Editing a minibinder against an addiction module antitoxin

The target was an addiction module antitoxin from Hyphomicrobiales.

Target sequence: MDSKLPAVHPGEILREEYLVPFEIDPSQLASTLKVPSEDIDLLIKEATPISAELALKLAKYFRTSPEFWMHMQASYDLKTQAAAMKAELDKIPEIEAA

Starting binder sequence: PSKLLRRIVPHFTKEEQAELRRLVQAAEQDPHNLGPLIDLLKRLAKRVGSDWLQIIADELADQFNKAETPEELQNALLRALRFFGPQ

Co-folded model of the target and the binder:
């Protein structure tokens, strides 16, 4: 299945589906979670991946599973990396069926 | 509907969009109707090839299936409506 849809960074999810609708200030969230405010700022700017530690804290606070955040990060990484290295991947042969 | 939903809705057929609206309305009336909505979301995610819609649908399914109290069920509904409800 060829995915034509743009990759979605977990920072976009946090910003657009949680912070904006709940009117939560990023610095207020960082204080609540006891993380450096730059960690939240960089995440919502989509400049860094989400860490497992932050995923656990977001999951507790927003009542998600931590897997929700980590799966979104993994999906983003795979989609963006696959696009970046398509030509290289096309040169890798498949293993022969057993 | 959420910003993410607006991004993906153009990839649904008109029939799929109508079914989505109907199932959202049904879930609004009774949170026990979340099951059919989640099933539709999983089918749509697979058909259009959306990993993030699949992840959202799986998260909603987990919350719905784990709900043991009316409060937990209502929270699952509110989560679904954040993504798929009317604006």
């Amino acid at each position: 299945m060829d995915s034509k849809l743009p990759a979605v960074h977990p920072g976009e999810i946090l910003r657009e589906e949680y912070l904006v609708p709940f009117e939560i200030d990023p610095s207020q969230l960082a204080s609540t979670l006891k993380v450096p405010s730059e960690d939240i700022d960089l995440l919502i700017k989509e400049a860094t991946p989400i860490s497992a530690e932050l995923a656990l804290k977001l999951a507790k606070y927003f009542r998600t599973s931590p897997e929700f955040w980590m799966h979104m990060q993994a999906s983003y990484d795979l989609k963006t990396q696959a696009a970046a290295m398509k030509a290289e991947l096309d040169k890798i042969p498949e293993i022969e069926a057993a | 509907p959420s910003k993410l939903l607006r991004r993906i809705v153009p990839h649904f057929t008109k029939e799929e969009q109508a079914e989505l609206r109907r199932l959202v309305q049904a879930a609004e009336q009774d949170p026990h109707n979340l099951g059919p909505l989640i099933d539709l979301l999983k089918r749509l995610a697979k058909r259009v090839g959306s990993d993030w819609l699949q992840i959202i649908a799986d998260e909603l399914a987990d919350q719905f299936n784990k709900a043991e109290t009316p409060e937990e069920l209502q929270n699952a509904l509110l989560r679904a409506l954040r993504f798929f409800g009317p604006q």

All structures and binding outcomes described here were computed, and none was measured.

The first design carried V48L/F83L, and predicted binding was essentially unchanged. Leucine at position 48 only grazed target L5, as valine had, and leucine at 83 took over the phenylalanine's packing against target E17. Both edits kept a hydrophobic side chain and the same partner, which may explain why they were tolerated. The starting binder remained the parent, the sequence on which further edits were made.

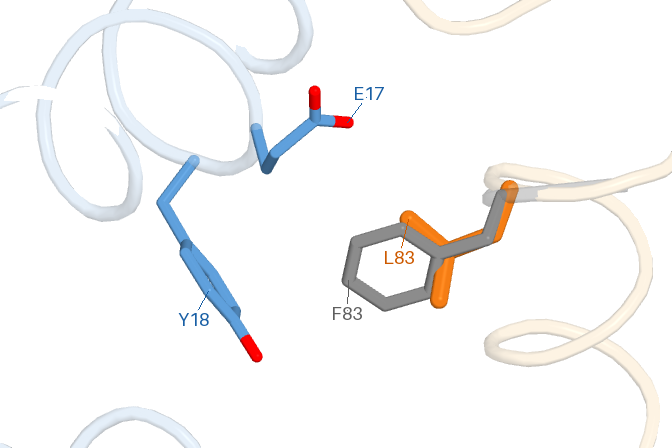
F83L beside target E17 and Y18, with the old side chain in gray, the new one in orange and target residues in blue. In every panel, a dashed line is a polar contact in that particular model; the text follows the consensus of the predictions, so the two can differ.

S2R/G49S/E59A gave a poorer predicted binder. Binder E59, in helix 4, had hydrogen-bonded to the backbone and side chain of target S65 while resting against T64 and F68. Alanine's methyl group could make neither bond and scarcely reached target F68, and binder Q63 lost its bond to the backbone of target R63. Positions 2 and 49 remained peripheral, making E59A the likeliest cause.

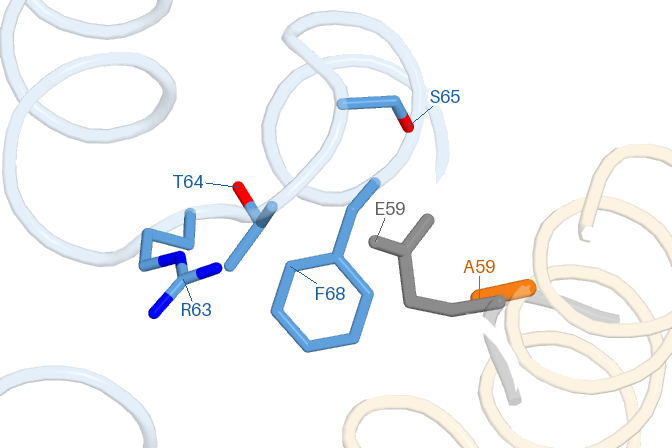
E59A with target R63, T64, S65 and F68.

L4S/E59K/R79K was strongly disfavored by the calculation. The binder could not be placed reliably, so only the old contacts offered clues. Serine removed the hydrophobic bulk that binder L4 had set against target V8, I13 and E17. Lysine at 59 reversed the charge and, unlike glutamate, could not accept hydrogen bonds from target S65. Either change could have contributed.

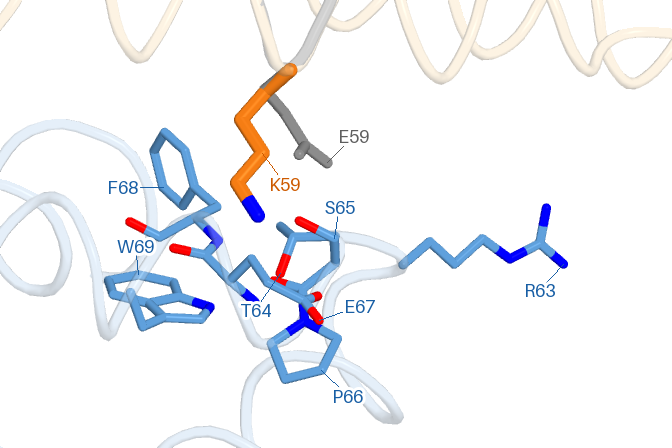
E59K, with the variant laid onto the parent's pose, among target R63, T64, S65 and F68.

With L4H/W52M, the predicted effect was neutral. Histidine kept the leucine's packing partners and added hydrogen bonds to target E12 and E17. Methionine at 52 still met target V8 but no longer M72. Elsewhere, binder D51 gained a hydrogen bond to target S75, while binder K3 lost its salt bridge to target E16. Gains and losses may have cancelled, and the edits were not kept.

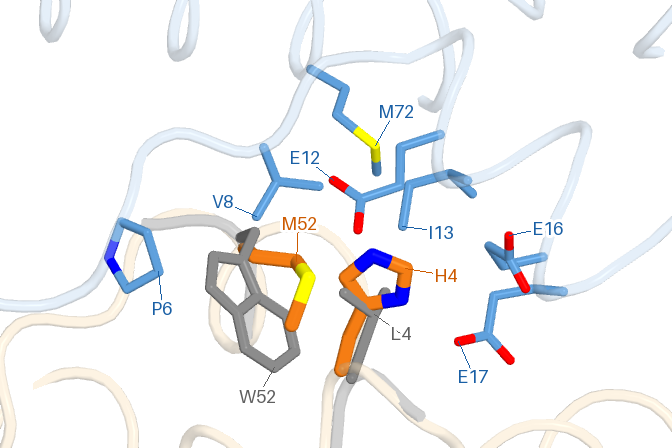
L4H and W52M with target V8, E12, I13, E17 and M72.

Predicted binding was far weaker for K3L/E59L/F83M, and no trustworthy model of the complex emerged. The two leucines removed the charged groups that had formed the salt bridge to target E16 and the hydrogen bonds to target S65. The salt bridge had just been lost without net cost, and position 83 had tolerated leucine, so suspicion fell mainly on E59L.

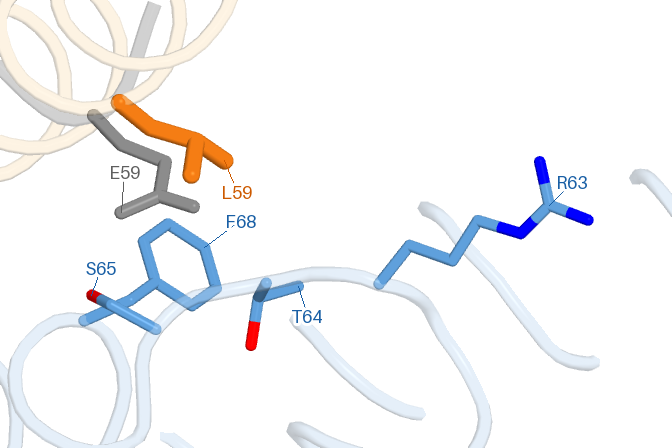
E59L near target R63, T64, S65 and F68.

W52A/L78E was favored by the calculation and became the parent. Binder W52 had lain against target V8 and M72, whereas alanine kept only the V8 contact. Position 78 had no consistent partner before or after. Binder S2 and D51 gained hydrogen bonds to target E17 and S75, respectively, while binder L4 stopped packing against target I13 and E17. Removing the large ring may have let helix 4 settle more comfortably, although the two edits were not tried separately.

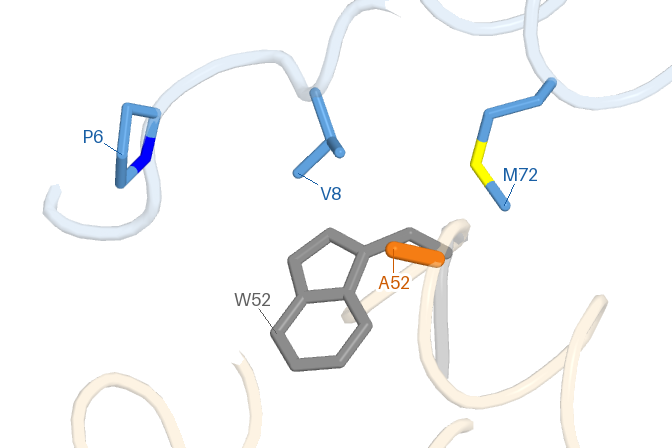
W52A with target P6, V8 and M72.

On this new parent, V48H/G49W/F83I had a negative predicted effect. Binder H48 and W49 packed against the target's N-terminal stretch, and their backbones hydrogen-bonded to target S3. Isoleucine at 83 still met target E17. However, the bond from the binder L4 backbone to target E17 disappeared, as did that from binder D51 to target S75. New contacts with a possibly flexible chain end may have been poor compensation.

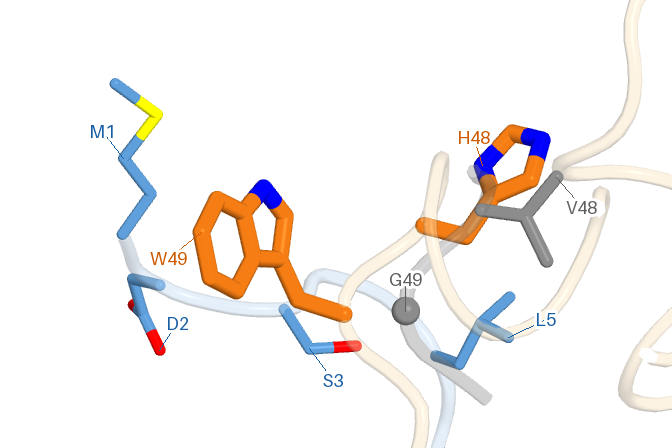
G49W and V48H beside target M1, D2, S3 and L5.

K3E/G49K was about level with the parent by the score and was not retained. Glutamate at 3 turned the salt bridge with target E16 into a meeting of like charges, yet still packed there, and its backbone bonded to target E17. Lysine at 49 only brushed the target. Water can screen exposed charges, which might explain why the reversal showed no net cost.

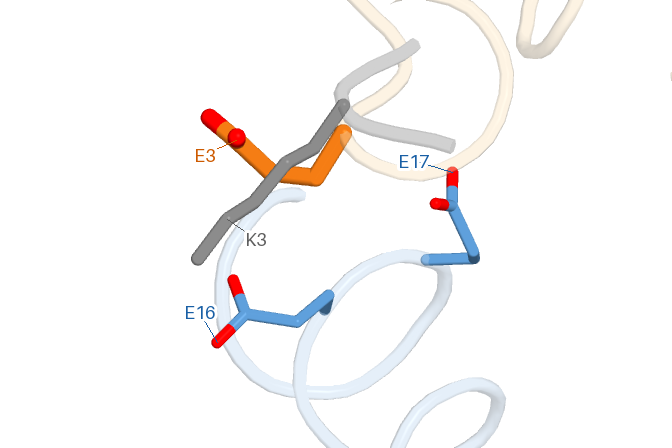
K3E next to target E16 and E17.

V48I/Q63M left predicted binding much as it was, and the parent stayed. Isoleucine, one carbon larger than valine, packed properly against target L5. Methionine gave up the glutamine's hydrogen bond to the backbone of target R63, but binder R79 now bonded to the backbones of target F62 and R63, perhaps standing in for it. Binder S2 also lost its bond to target E17.

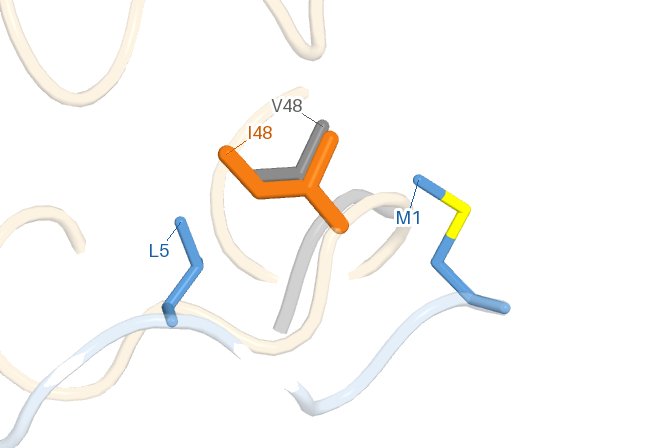
V48I with target M1 and L5.

G49R/E59I/R82H produced a much poorer predicted binder. The binder shifted on the target: I59 lay against target E17 and F68 with no bonds to S65, and H82 met target E17 and P21 where arginine had met F22. Binder A52 lost contact with target V8, and position 49 stayed marginal. The shift suggested that the glutamate's directional hydrogen bonds had helped hold the binder in register, a job hydrophobic packing did not take over.

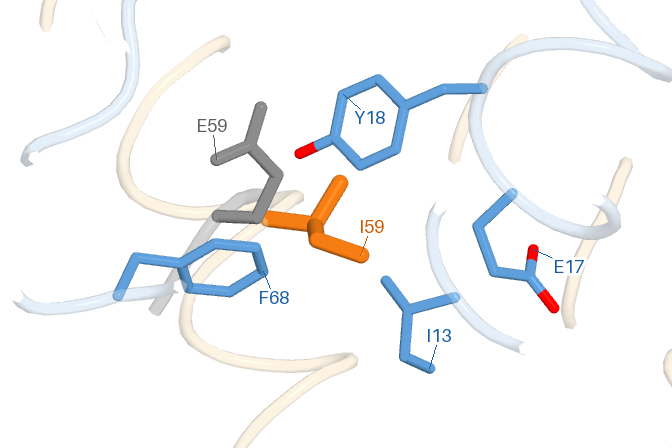
E59I, with the parent laid onto the new pose, near target I13, E17, Y18 and F68.

The calculation disfavored K3R/V48K. Arginine at 3 kept the positive charge and the packing against target E16, but formed no salt bridge, and binder D51 lost its bond to target S75. Other designs had shed that salt bridge without penalty, so it was a weak explanation. A charged lysine at 48, near hydrophobic target L5, may have mattered, but the contacts did not settle the question.

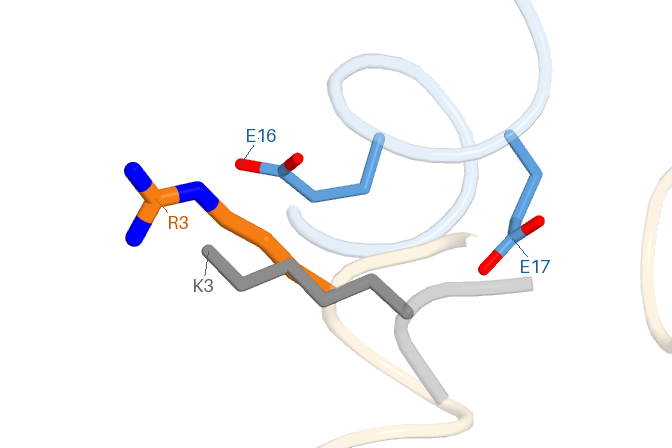
K3R beside target E16 and E17.

S2R/R7K/G49S was inferior by the score. Arginine at 2 lost the serine's hydrogen bond to target E17, and binder K3 lost its salt bridge to target E16. Lysine at 7 preserved the salt bridge to target E12 and packed against P6, while serine at 49 made only glancing contact. S2R and G49S had appeared together in an earlier poorer design, so they may have contributed both times, but no single cause stood out.

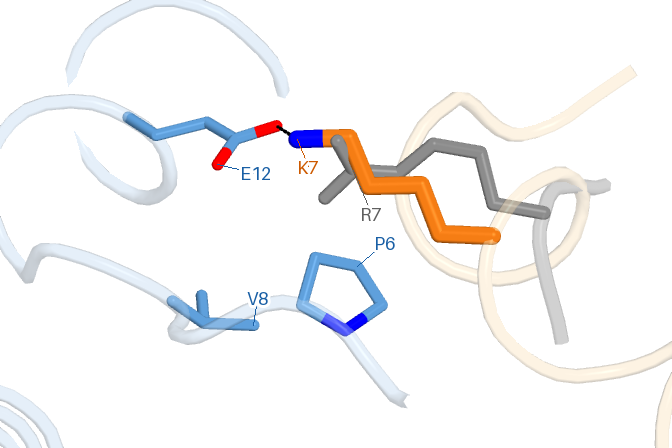
R7K with target P6, V8 and E12.

For V48F/A52K, the predicted effect was strongly negative, and the binder's position on the target was left uncertain. Binder A52 had sat against target V8. Tryptophan and methionine had both fitted there, so size alone was an unlikely explanation. Pressing lysine's charge against a hydrophobic surface was more plausible, though the bulky phenylalanine at 48 could have shared the blame.

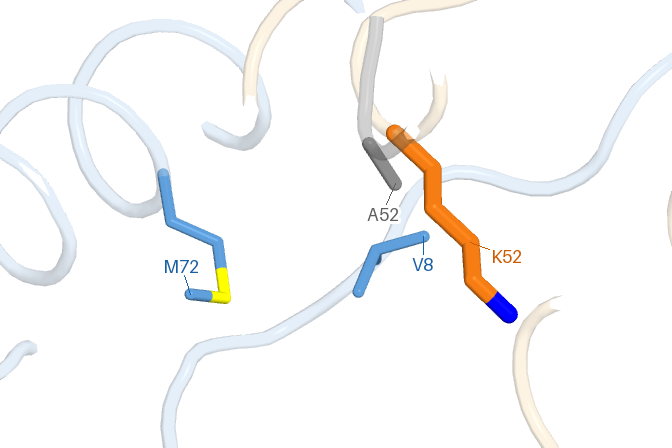
A52K near target V8 and M72.

S2D/I55F/E59N made predicted binding far weaker. With no dependable pose, the new contacts could not be read. Aspartate at 2 may have repelled target E17, and phenylalanine may have crowded the patch of target F68, H71 and M72 that binder I55 had covered. Asparagine at 59, shorter than glutamate and uncharged, probably served target S65 less well. Every replacement of E59 had come with a poorer outcome, though always alongside other edits.

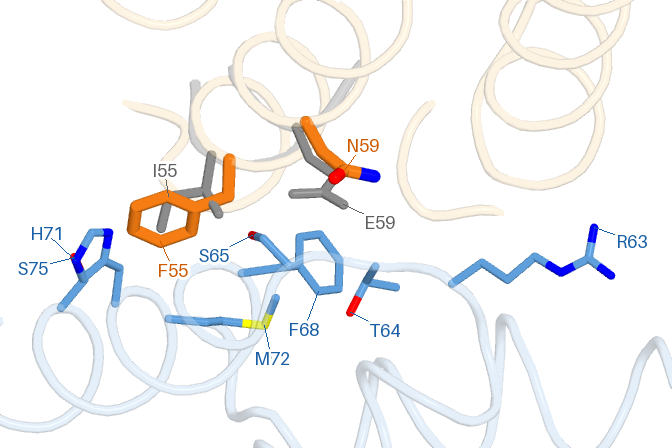
I55F and E59N with target S65, F68, H71 and M72.

R7G/S50T was a poorer predicted binder than the parent. Glycine removed the salt bridge from binder R7 to target E12, and its flexible backbone may also have destabilized helix 1. Threonine at 50 gained packing against target L5, and binder R79 gained contacts with target R63, but these apparently did not make up the loss.

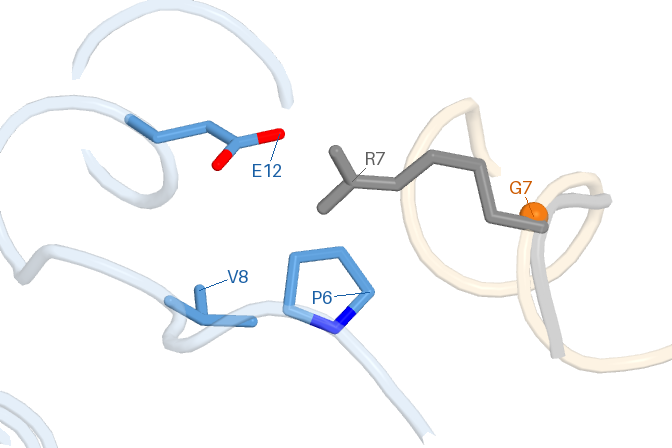
R7G beside target P6, V8 and E12.

I55T/R79L had a positive predicted effect and was carried forward. The smaller threonine stayed against target F68 and M72 but lost H71, and leucine at 79 gave up the arginine's hydrogen bond to target Y18. Elsewhere, binder E59 added packing against target S65 and the binder K3 backbone bonded to target E17, while binder S2 and D51 lost their hydrogen bonds. Since both edited residues lost contacts, the interface offered no clear reason for the gain.

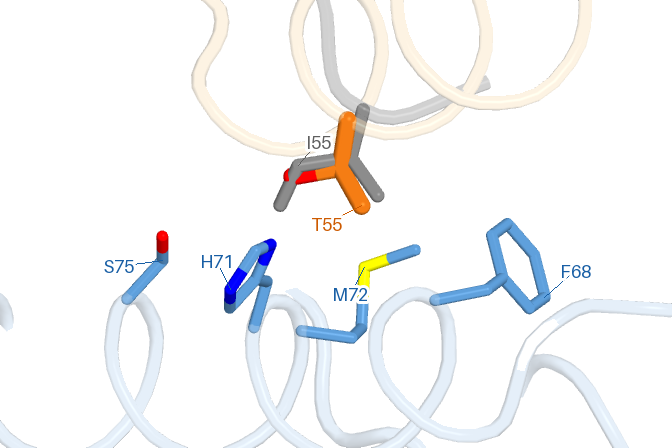
I55T with target F68, H71, M72 and S75.

Predicted binding was stronger with S2G/L5M/T55I, and these edits were kept. Restoring isoleucine recovered the contact with target H71, binder D51 again hydrogen-bonded to target S75, and binder E78 formed a salt bridge with target R63. Binder G2 only skimmed target E17, and binder M5 had no lasting partner. Isoleucine plausibly suited this largely hydrophobic patch better than threonine, hinting that the previous gain had come from R79L, although neither idea was tested in isolation.

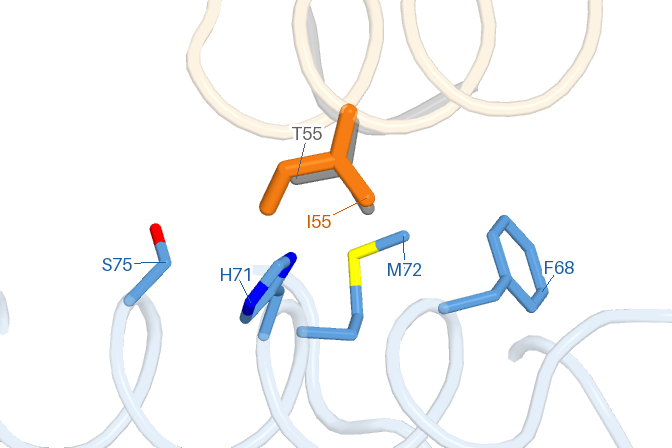
T55I with target F68, H71, M72 and S75.

That design was the best overall. It differed from the start by S2G/L5M/W52A/L78E/R79L and was a far better predicted binder, with a confidently modelled interface.

Final binder sequence: PGKLMRRIVPHFTKEEQAELRRLVQAAEQDPHNLGPLIDLLKRLAKRVGSDALQIIADELADQFNKAETPEELQNALELALRFFGPQ

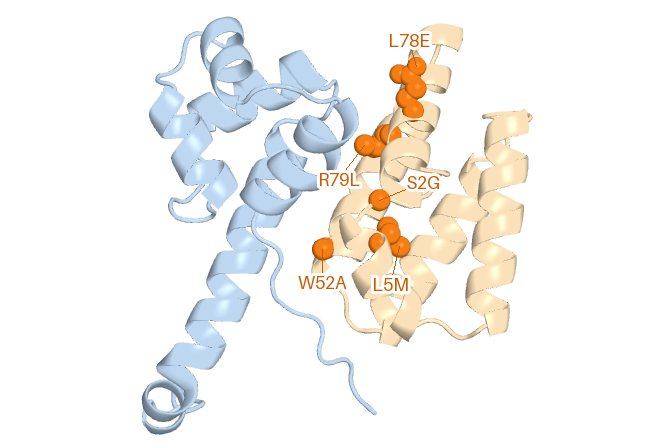
The whole final complex, with the target in pale blue, the binder in pale orange and side chains that differ from the start as orange spheres.

Against this target, the predictions favored an interface centered on binder helix 4. The most consistent signal was for glutamate at 59, accepting hydrogen bonds from target S65 while lying against F68. Around it, the best design placed isoleucine at 55 against target F68, H71 and M72, isoleucine at 56 against target F68, a small nonpolar alanine at 52 against target V8, and aspartate at 51 within bonding reach of target S75.

On helix 1, the predictions favored keeping arginine at 7 opposite target E12, whereas the charge at 3 seemed to matter less. Binder L4 and H11 covered target V8 and L5, respectively. On the other flank, the best design met target R63 with polar Q63 and N75 and acidic E78, carried leucine at 79, and used the large side chains of R82 and F83 to pack against target I13, E17, Y18, F22 and F68.

Because edits always came in groups, these preferences remained inferences. The calculation disfavored designs that replaced binder E59 or that carried lysine at 52, phenylalanine at 55, glycine at 7, or a charged residue at 2. Designs with larger side chains at 48 to 50, facing the target's N-terminus, brought no predicted gain even when they added contacts.